# Substitutions in a nanobody against a YCII-related domain-containing protein

Target, a YCII-related domain-containing protein: MAVFAVTYVYAPDPARLDAFRPEHRAFLGALHDAGSVVVSGPLPAADGVGGALLIVEAPDADAAAALLDDDPFRREGLVAERVVRAWVPVIGSLGR

Starting nanobody, numbered sequentially along the chain: EVQLVESGGGLVQAGGSLRLSCVASGIDVSTSLLAWYRQPPGNERDWVATIYKKYTSYADSVKGRFTVSRDNAKNTLYLQMNSLEPEDTATYYCWDIKRRIWGQGTLVTVSS

Predicted complex (target, then binder):
Amino acid sequence: MAVFAVTYVYAPDPARLDAFRPEHRAFLGALHDAGSVVVSGPLPAADGVGGALLIVEAPDADAAAALLDDDPFRREGLVAERVVRAWVPVIGSLGR
Amino acid sequence: EVQLVESGGGLVQAGGSLRLSCVASGIDVSTSLLAWYRQPPGNERDWVATIYKKYTSYADSVKGRFTVSRDNAKNTLYLQMNSLEPEDTATYYCWDIKRRIWGQGTLVTVSS
Repeated sequence: MAVFAVTYVYAPDPARLDAFRPEHRAFLGALHDAGSVVVSGPLPAADGVGGALLIVEAPDADAAAALLDDDPFRREGLVAERVVRAWVPVIGSLGR
Repeated sequence: EVQLVESGGGLVQAGGSLRLSCVASGIDVSTSLLAWYRQPPGNERDWVATIYKKYTSYADSVKGRFTVSRDNAKNTLYLQMNSLEPEDTATYYCWDIKRRIWGQGTLVTVSS
């Protein structure tokens, strides 16, 4: 198992983001309960769009992406960009 | 090579309208995350509007007066500016968010 930093840039549609956010959070919550999502949180808005950082455990980058493919935000076309990158934590800890 | 070229700026009286164009090359505006920014004289660049596919968002100061749109056949982004105020005086830029590329800008001057 490896760790991946996944970043989202959202579509500029705050009304639809707000409408689907409960389903999105429930989706990520289930992945967190299963141990696949370590931590997730929003990135502050820039250029009139929001974003997110997700820290995901998976065997490889393709598996990390596959875990997130069913995200209601992605299904609704609200994720304008997704980048998956391997990450090795060295200093500090998450969620403390 | 990605290029963004703005045009349509000029002098307009308060209350008037103006339509800016941003012609893109090297990208497809129909699938790109693009924004309009403006830089008032002596100030920093301020975000105006963002478009991605059918989705748009606007700064509070321009909501209801400005409309961003695009023509996919011409690979061109537009900013329709209505009910212009002197405070809208600025150089207007289009911005490719993903590639971090600016256009050269087009000056809009709104006289009172």

All structures and outcomes here come from computation, and none has been measured in an experiment.

## Glutamine in place of Thr50

Glutamine in place of the binder's Thr50 has an unfavorable predicted effect on binding. In the starting design, this CDR2 threonine rests against the target's Pro12 and hydrogen-bonds to the backbone of its Asp47, bridging two loops. The mutant has no reliable modelled pose. Glutamine can also form hydrogen bonds, but may be too long to make this one. The starting design remains the running best.

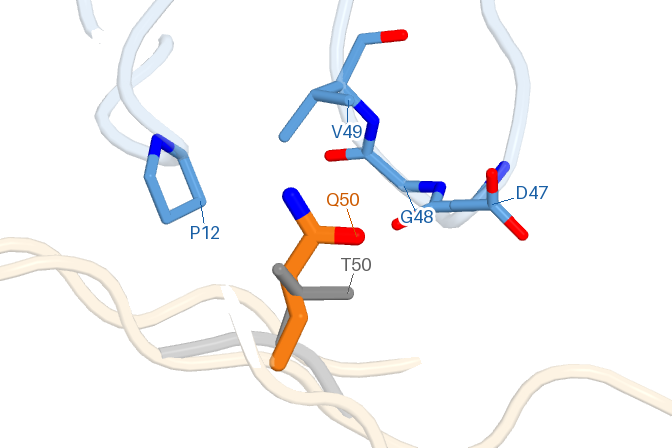
Glutamine (orange) in place of Thr50 (gray), overlaid on the earlier pose, with target residues Pro12, Asp47, Gly48 and Val49 in blue. Here and below, any dashes link polar atoms that lie close in one sampled model; only those that persist from model to model count as bonds in the text.

## Aspartate in place of Tyr55

My guess from the prediction is that aspartate in place of Tyr55 weakens binding. This CDR2 tyrosine lies against the target's Ala11, Pro12 and Asp13 and hydrogen-bonds to its Arg16. The mutant cannot be placed with confidence. Aspartate might seem a good partner for arginine, but it gives up the ring's broad surface and could bring a negative charge near Asp13. Tyr55 stays.

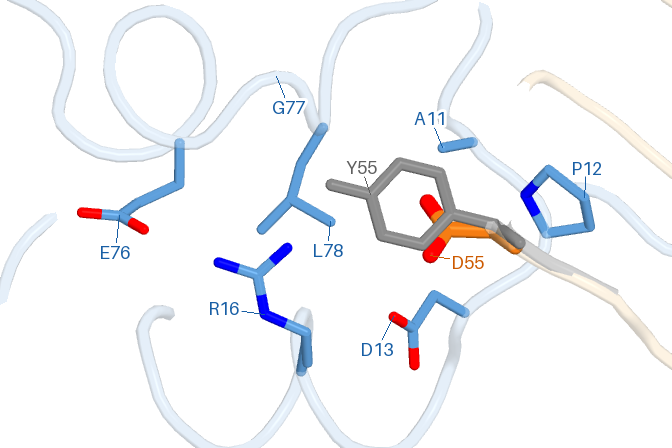
Aspartate in place of Tyr55, overlaid on the earlier pose near target residues Ala11, Pro12, Asp13 and Arg16.

## Threonine in place of Asp28

For binding to the target, threonine in place of Asp28 is predicted to be harmful. Asp28, in CDR1, makes no consistent contact with the target, yet the mutant's pose is uncertain. The contacts do not explain this result, and the substitution is dropped.

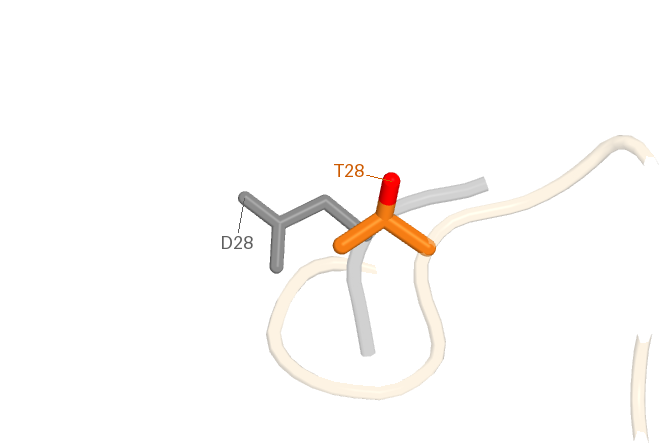
Threonine in place of Asp28, with no target residue close enough to be drawn.

## Glycine in place of Leu33

With glycine in place of Leu33, the binder is expected to grip the target worse. This CDR1 leucine presses on the target's Pro12, whose nonpolar ring suits a hydrocarbon partner. No dependable pose emerges for the mutant. Glycine probably leaves a gap beside the proline and may also loosen the backbone, so Leu33 is retained.

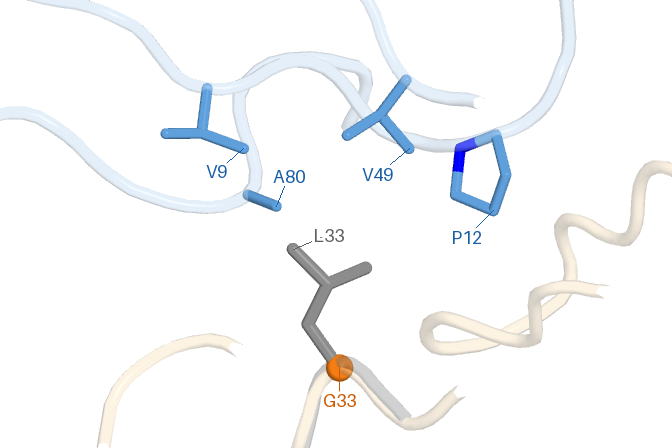
Glycine in place of Leu33, overlaid on the earlier pose with target residues Val9, Pro12, Val49 and Ala80.

## Histidine in place of Lys98

Histidine in place of Lys98 gives weaker predicted binding than the running best. The CDR3 lysine lies against Glu81 on a target strand, where its positive charge could complement the acid. Histidine is shorter and mostly uncharged at neutral pH, which may matter, although the mutant's placement is too doubtful to tell. The running best is unchanged.

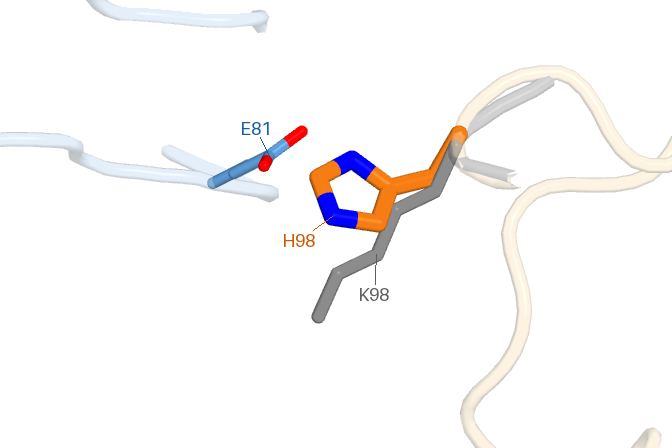
Histidine in place of Lys98, overlaid on the earlier pose beside the target's Glu81.

## Asparagine in place of Tyr55

The computed effect of asparagine in place of Tyr55 is unfavorable for binding. As with aspartate, no trustworthy pose is found. Asparagine is neutral, so charge repulsion cannot account for both results. The likelier shared cause is that a short polar side chain cannot cover the target's Ala11, Pro12 and Asp13 as the ring does. This mutant is set aside.

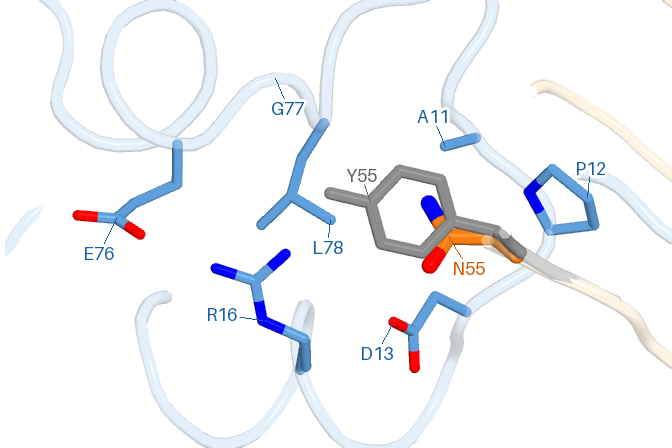
Asparagine in place of Tyr55, overlaid on the earlier pose near target residues Ala11, Pro12, Asp13 and Arg16.

## Tyrosine in place of Thr50

Going by the prediction, tyrosine in place of Thr50 weakens binding. The mutant does not settle into a clear pose. Tyrosine keeps a hydroxyl but carries it at the far end of a bulky ring. Together with the glutamine result, this suggests little spare room between the target's Pro12 and Asp47. Thr50 stays.

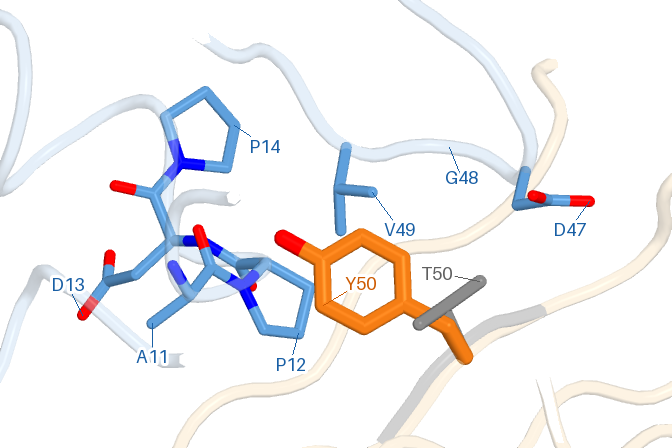
Tyrosine in place of Thr50, overlaid on the earlier pose with target residues including Pro12, Asp47, Gly48 and Val49.

## Alanine in place of Lys98

Alanine in place of Lys98 is computed to be harmful to binding. Again the mutant's position on the target is unresolved. Like histidine, alanine lacks the reach and dependable positive charge that lysine offers the target's Glu81, a plausible reason for both outcomes. Lys98 is kept.

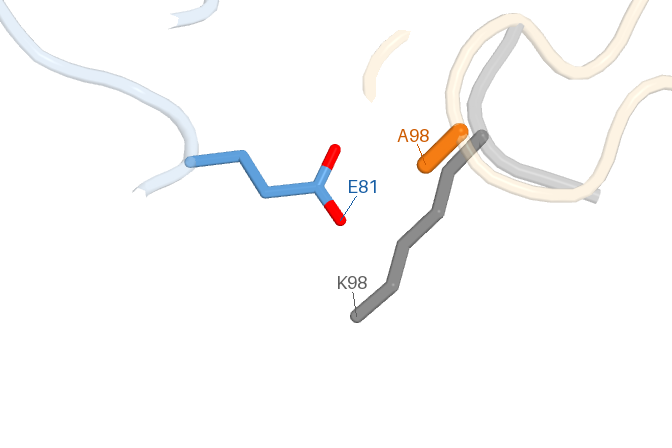
Alanine in place of Lys98, shown with the target's Glu81.

## Leucines in place of Thr56 and Ser57

With leucines in place of both Thr56 and Ser57, the modelled binder grips the target worse. In CDR2, Thr56 only grazes the target's Pro12, while Ser57 sits against it and hydrogen-bonds to the backbone of Gly48. The mutant has no convincing pose. Leucine side chains add bulk and cannot form hydrogen bonds, but the paired change hides which position is responsible. Neither is carried forward.

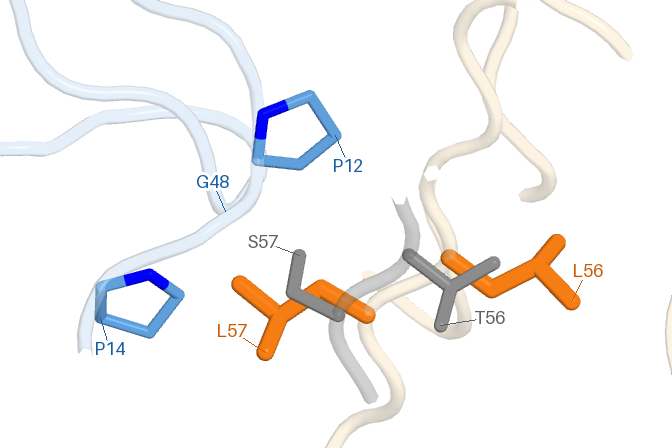
Leucines in place of Thr56 and Ser57, with target residues Pro12, Pro14 and Gly48.

## Tyrosine in place of Ile51

Against the running best, tyrosine in place of Ile51 is predicted to bind more weakly. This CDR2 isoleucine makes only glancing contact with the target's Pro12, and the mutant cannot be positioned reliably. So slight a contact offers no clear explanation. The starting design is still the running best.

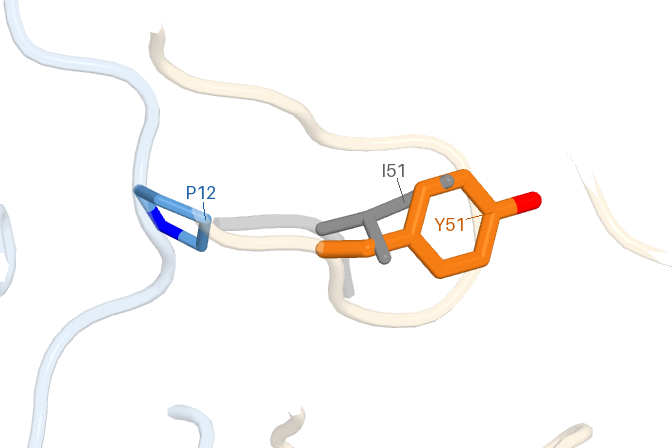
Tyrosine in place of Ile51, shown with the target's Pro12.

## Phenylalanine in place of Tyr55

Phenylalanine in place of Tyr55 has a favorable predicted effect on binding. Removing the hydroxyl costs the hydrogen bond to the target's Arg16, but the ring keeps its contacts with Ala11, Pro12 and Asp13 and now also meets Gly77 and Leu78 in another loop. Read alongside aspartate and asparagine, this suggests that the position needs aromatic packing more than a polar group. The mutant becomes the running best.

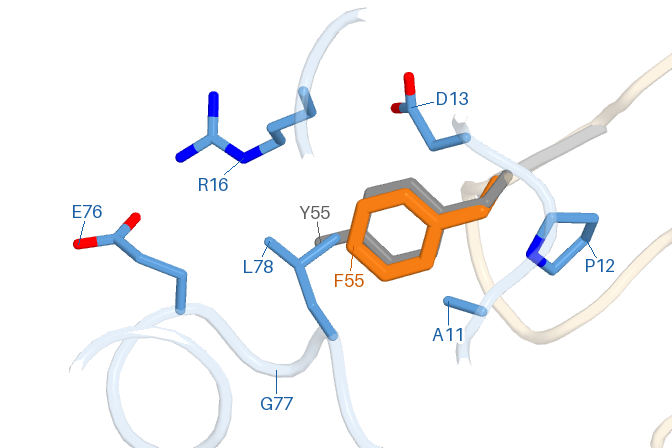
Phenylalanine in place of Tyr55, with target residues including Ala11, Pro12, Asp13, Arg16, Gly77 and Leu78.

## Tryptophan in place of Tyr52

My guess, based on the modelling, is that tryptophan in place of Tyr52 strengthens binding. Both rings at this CDR2 position touch the target's Ala11, Pro12 and Ala80. The differences appear nearby: the binder's Thr56 gains a backbone-to-backbone hydrogen bond with Pro12, and Ser57 recovers the bond to the Gly48 backbone seen in the starting design. The larger ring may fill this nonpolar patch better and help seat CDR2. Trp52 joins Phe55 in the running best.

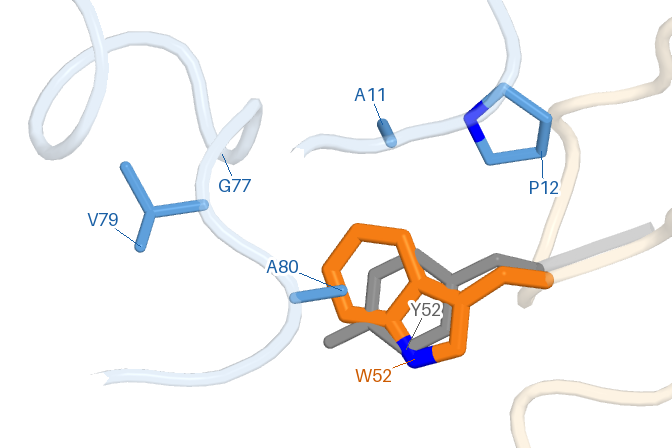
Tryptophan in place of Tyr52, with target residues Ala11, Pro12, Gly77, Val79 and Ala80.

## Serine in place of Thr56 and asparagine in place of Ser57

For binding to the target, serine in place of Thr56 together with asparagine in place of Ser57 is predicted to be beneficial. Ser56 preserves the backbone bond to the target's Pro12. Asn57 keeps serine's contact with Pro12 and bond to the Gly48 backbone, while adding its own backbone bond to Pro12 and a contact with Pro14. Modest polar residues seem to suit this exposed target backbone. The new contacts are at position 57, but neither substitution is tested alone, so the credit belongs to the pair. Both enter the running best.

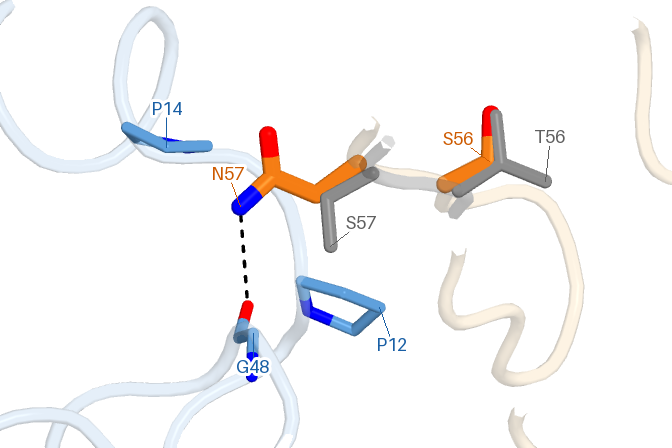
Serine in place of Thr56 and asparagine in place of Ser57, with target residues Pro12, Pro14 and Gly48.

## Methionine in place of Ile97

With methionine in place of Ile97, the binder is predicted to grip the target far worse. The CDR3 isoleucine lies against the target's Asp47, whereas methionine contacts Val49 instead. The binder's Thr50 also picks up Val49, but its Trp95 loses a hydrogen bond to Asp47. A partly enclosed carboxylate needs hydrogen-bond donors, and the new nonpolar contacts apparently cannot make up for disturbing this one. Ile97 stays.

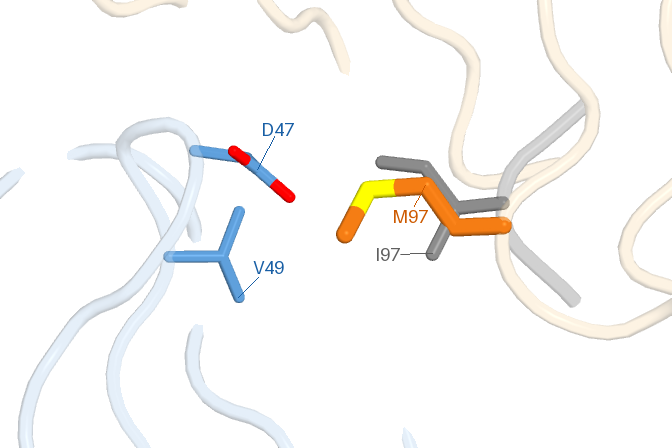
Methionine in place of Ile97, with target residues Asp47 and Val49.

## Tyrosine in place of Thr50, with the revised CDR2

Compared with the running best, which now carries Trp52, Phe55, Ser56 and Asn57, tyrosine in place of Thr50 gives far weaker predicted binding. Threonine still links the target's Pro12 to the Asp47 backbone, and the mutant again lacks a credible pose. The surrounding changes do not seem to have made room for a ring, and the substitution is discarded.

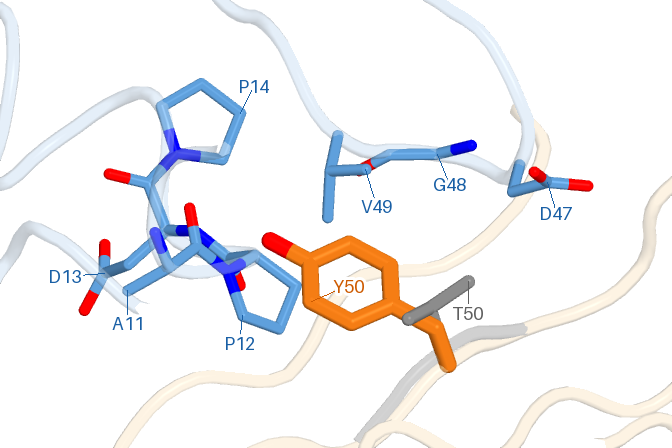
Tyrosine in place of Thr50, overlaid on the earlier pose with target residues including Pro12, Asp47, Gly48 and Val49.

## Arginine in place of Thr50 and serine in place of Ile97

The computed effect of arginine in place of Thr50 with serine in place of Ile97 is strongly unfavorable for binding. Both original residues contact the target's Asp47, and the mutant yields no secure pose. Arginine could in principle pair with that acid, but it is another long side chain at an apparently cramped position, while serine removes much of isoleucine's packing surface. Either could be responsible, and neither is kept.

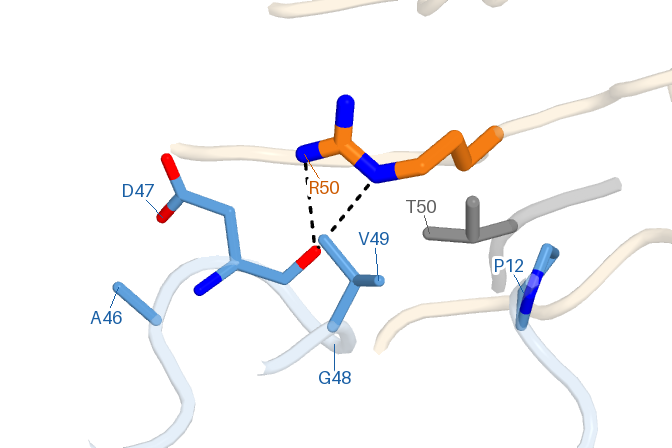
Arginine in place of Thr50, with target residues Pro12, Ala46, Asp47, Gly48 and Val49.

## Phenylalanine in place of Ile51

My reading of the prediction is that phenylalanine in place of Ile51 leaves binding about unchanged. Like isoleucine, it just brushes the target's Pro12. The binder's Phe55 regains a contact with Gly77 that the running best lacks, without evident benefit. Tyrosine fared worse here, but it differs by a hydroxyl and was tried in another background, so bulk alone is a poor explanation. The running best keeps Ile51.

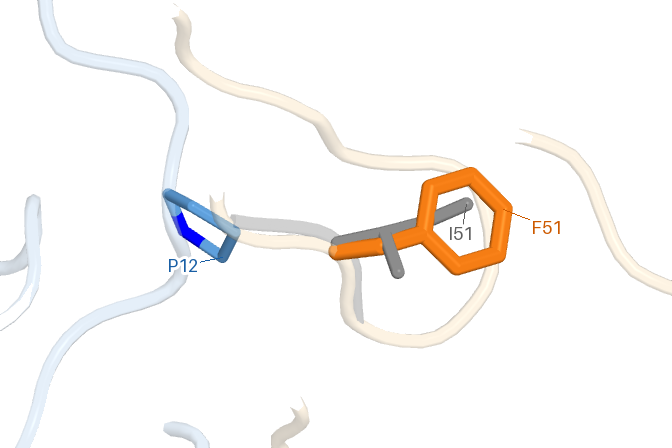
Phenylalanine in place of Ile51, shown with the target's Pro12.

## Alanine in place of Phe55 and lysine in place of Asn57

Alanine in place of Phe55 combined with lysine in place of Asn57 is predicted to be very harmful to binding. Ala55 still touches the target's Pro12 and Asp13 but no longer reaches Ala11 or Leu78. Lys57 retains the contacts with Pro12 and Pro14 and the bond to Gly48, but loses the backbone bond to Pro12. The binder's Leu33 and Ser56 lose their hold on Pro12 too. This wider loosening fits the apparent need for a ring at position 55, though lysine may contribute. The mutant is dropped.

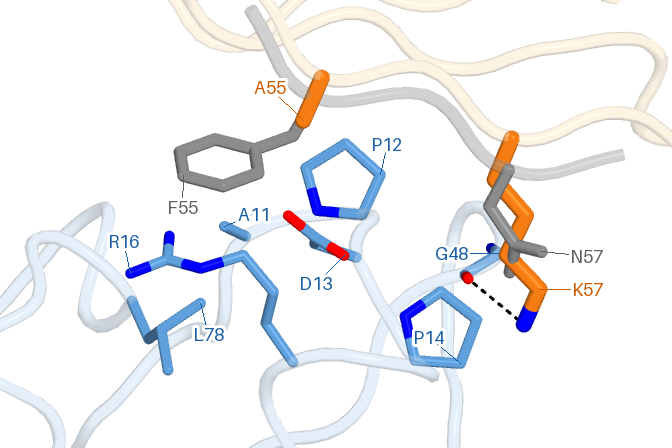
Alanine in place of Phe55 and lysine in place of Asn57, with target residues including Ala11, Pro12, Asp13, Pro14, Gly48 and Leu78.

## What this target wants from a binder

The best design overall carries Trp52, Phe55, Ser56 and Asn57. It is predicted to bind far better than the starting nanobody, with a confidently modelled interface.

Final nanobody: EVQLVESGGGLVQAGGSLRLSCVASGIDVSTSLLAWYRQPPGNERDWVATIWKKFSNYADSVKGRFTVSRDNAKNTLYLQMNSLEPEDTATYYCWDIKRRIWGQGTLVTVSS

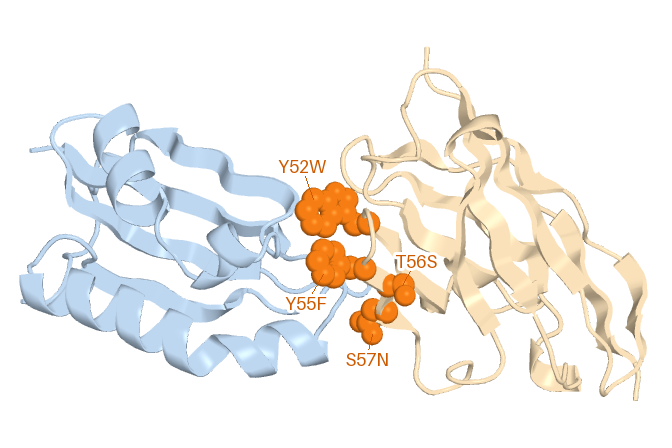
The whole final complex, with the target in pale blue, the binder in pale orange and the side chains that differ from the start as orange spheres.

The predictions favor a binder that holds two target loops, one around Pro12 and the other around Asp47. At Pro12, they favor nonpolar cover from the binder's Leu33 and aromatic rings at positions 52 and 55. In the final design, Trp52 extends to the target's Val79 and Ala80, and Phe55 to its Leu78. The polar pair Ser56 and Asn57 adds backbone hydrogen bonds to Pro12, with Asn57 also bonding to Gly48.

At Asp47, the predictions favor keeping the original arrangement. The binder's framework Tyr37 and CDR3 Trp95 hydrogen-bond to this residue, framework Trp47 and CDR2 Thr50 bond to its backbone, and branched Ile97 lies against it. Thr50 also touches Pro12, and its compact size appears to matter.

The predictions argue against long or bulky residues at position 50, small ones at 55, glycine at 33, methionine at 97 and paired leucines at 56 and 57. They also favor leaving Asp28 and Lys98 alone, although neither makes a steady contact in the final complex, and show no gain from a ring at position 51.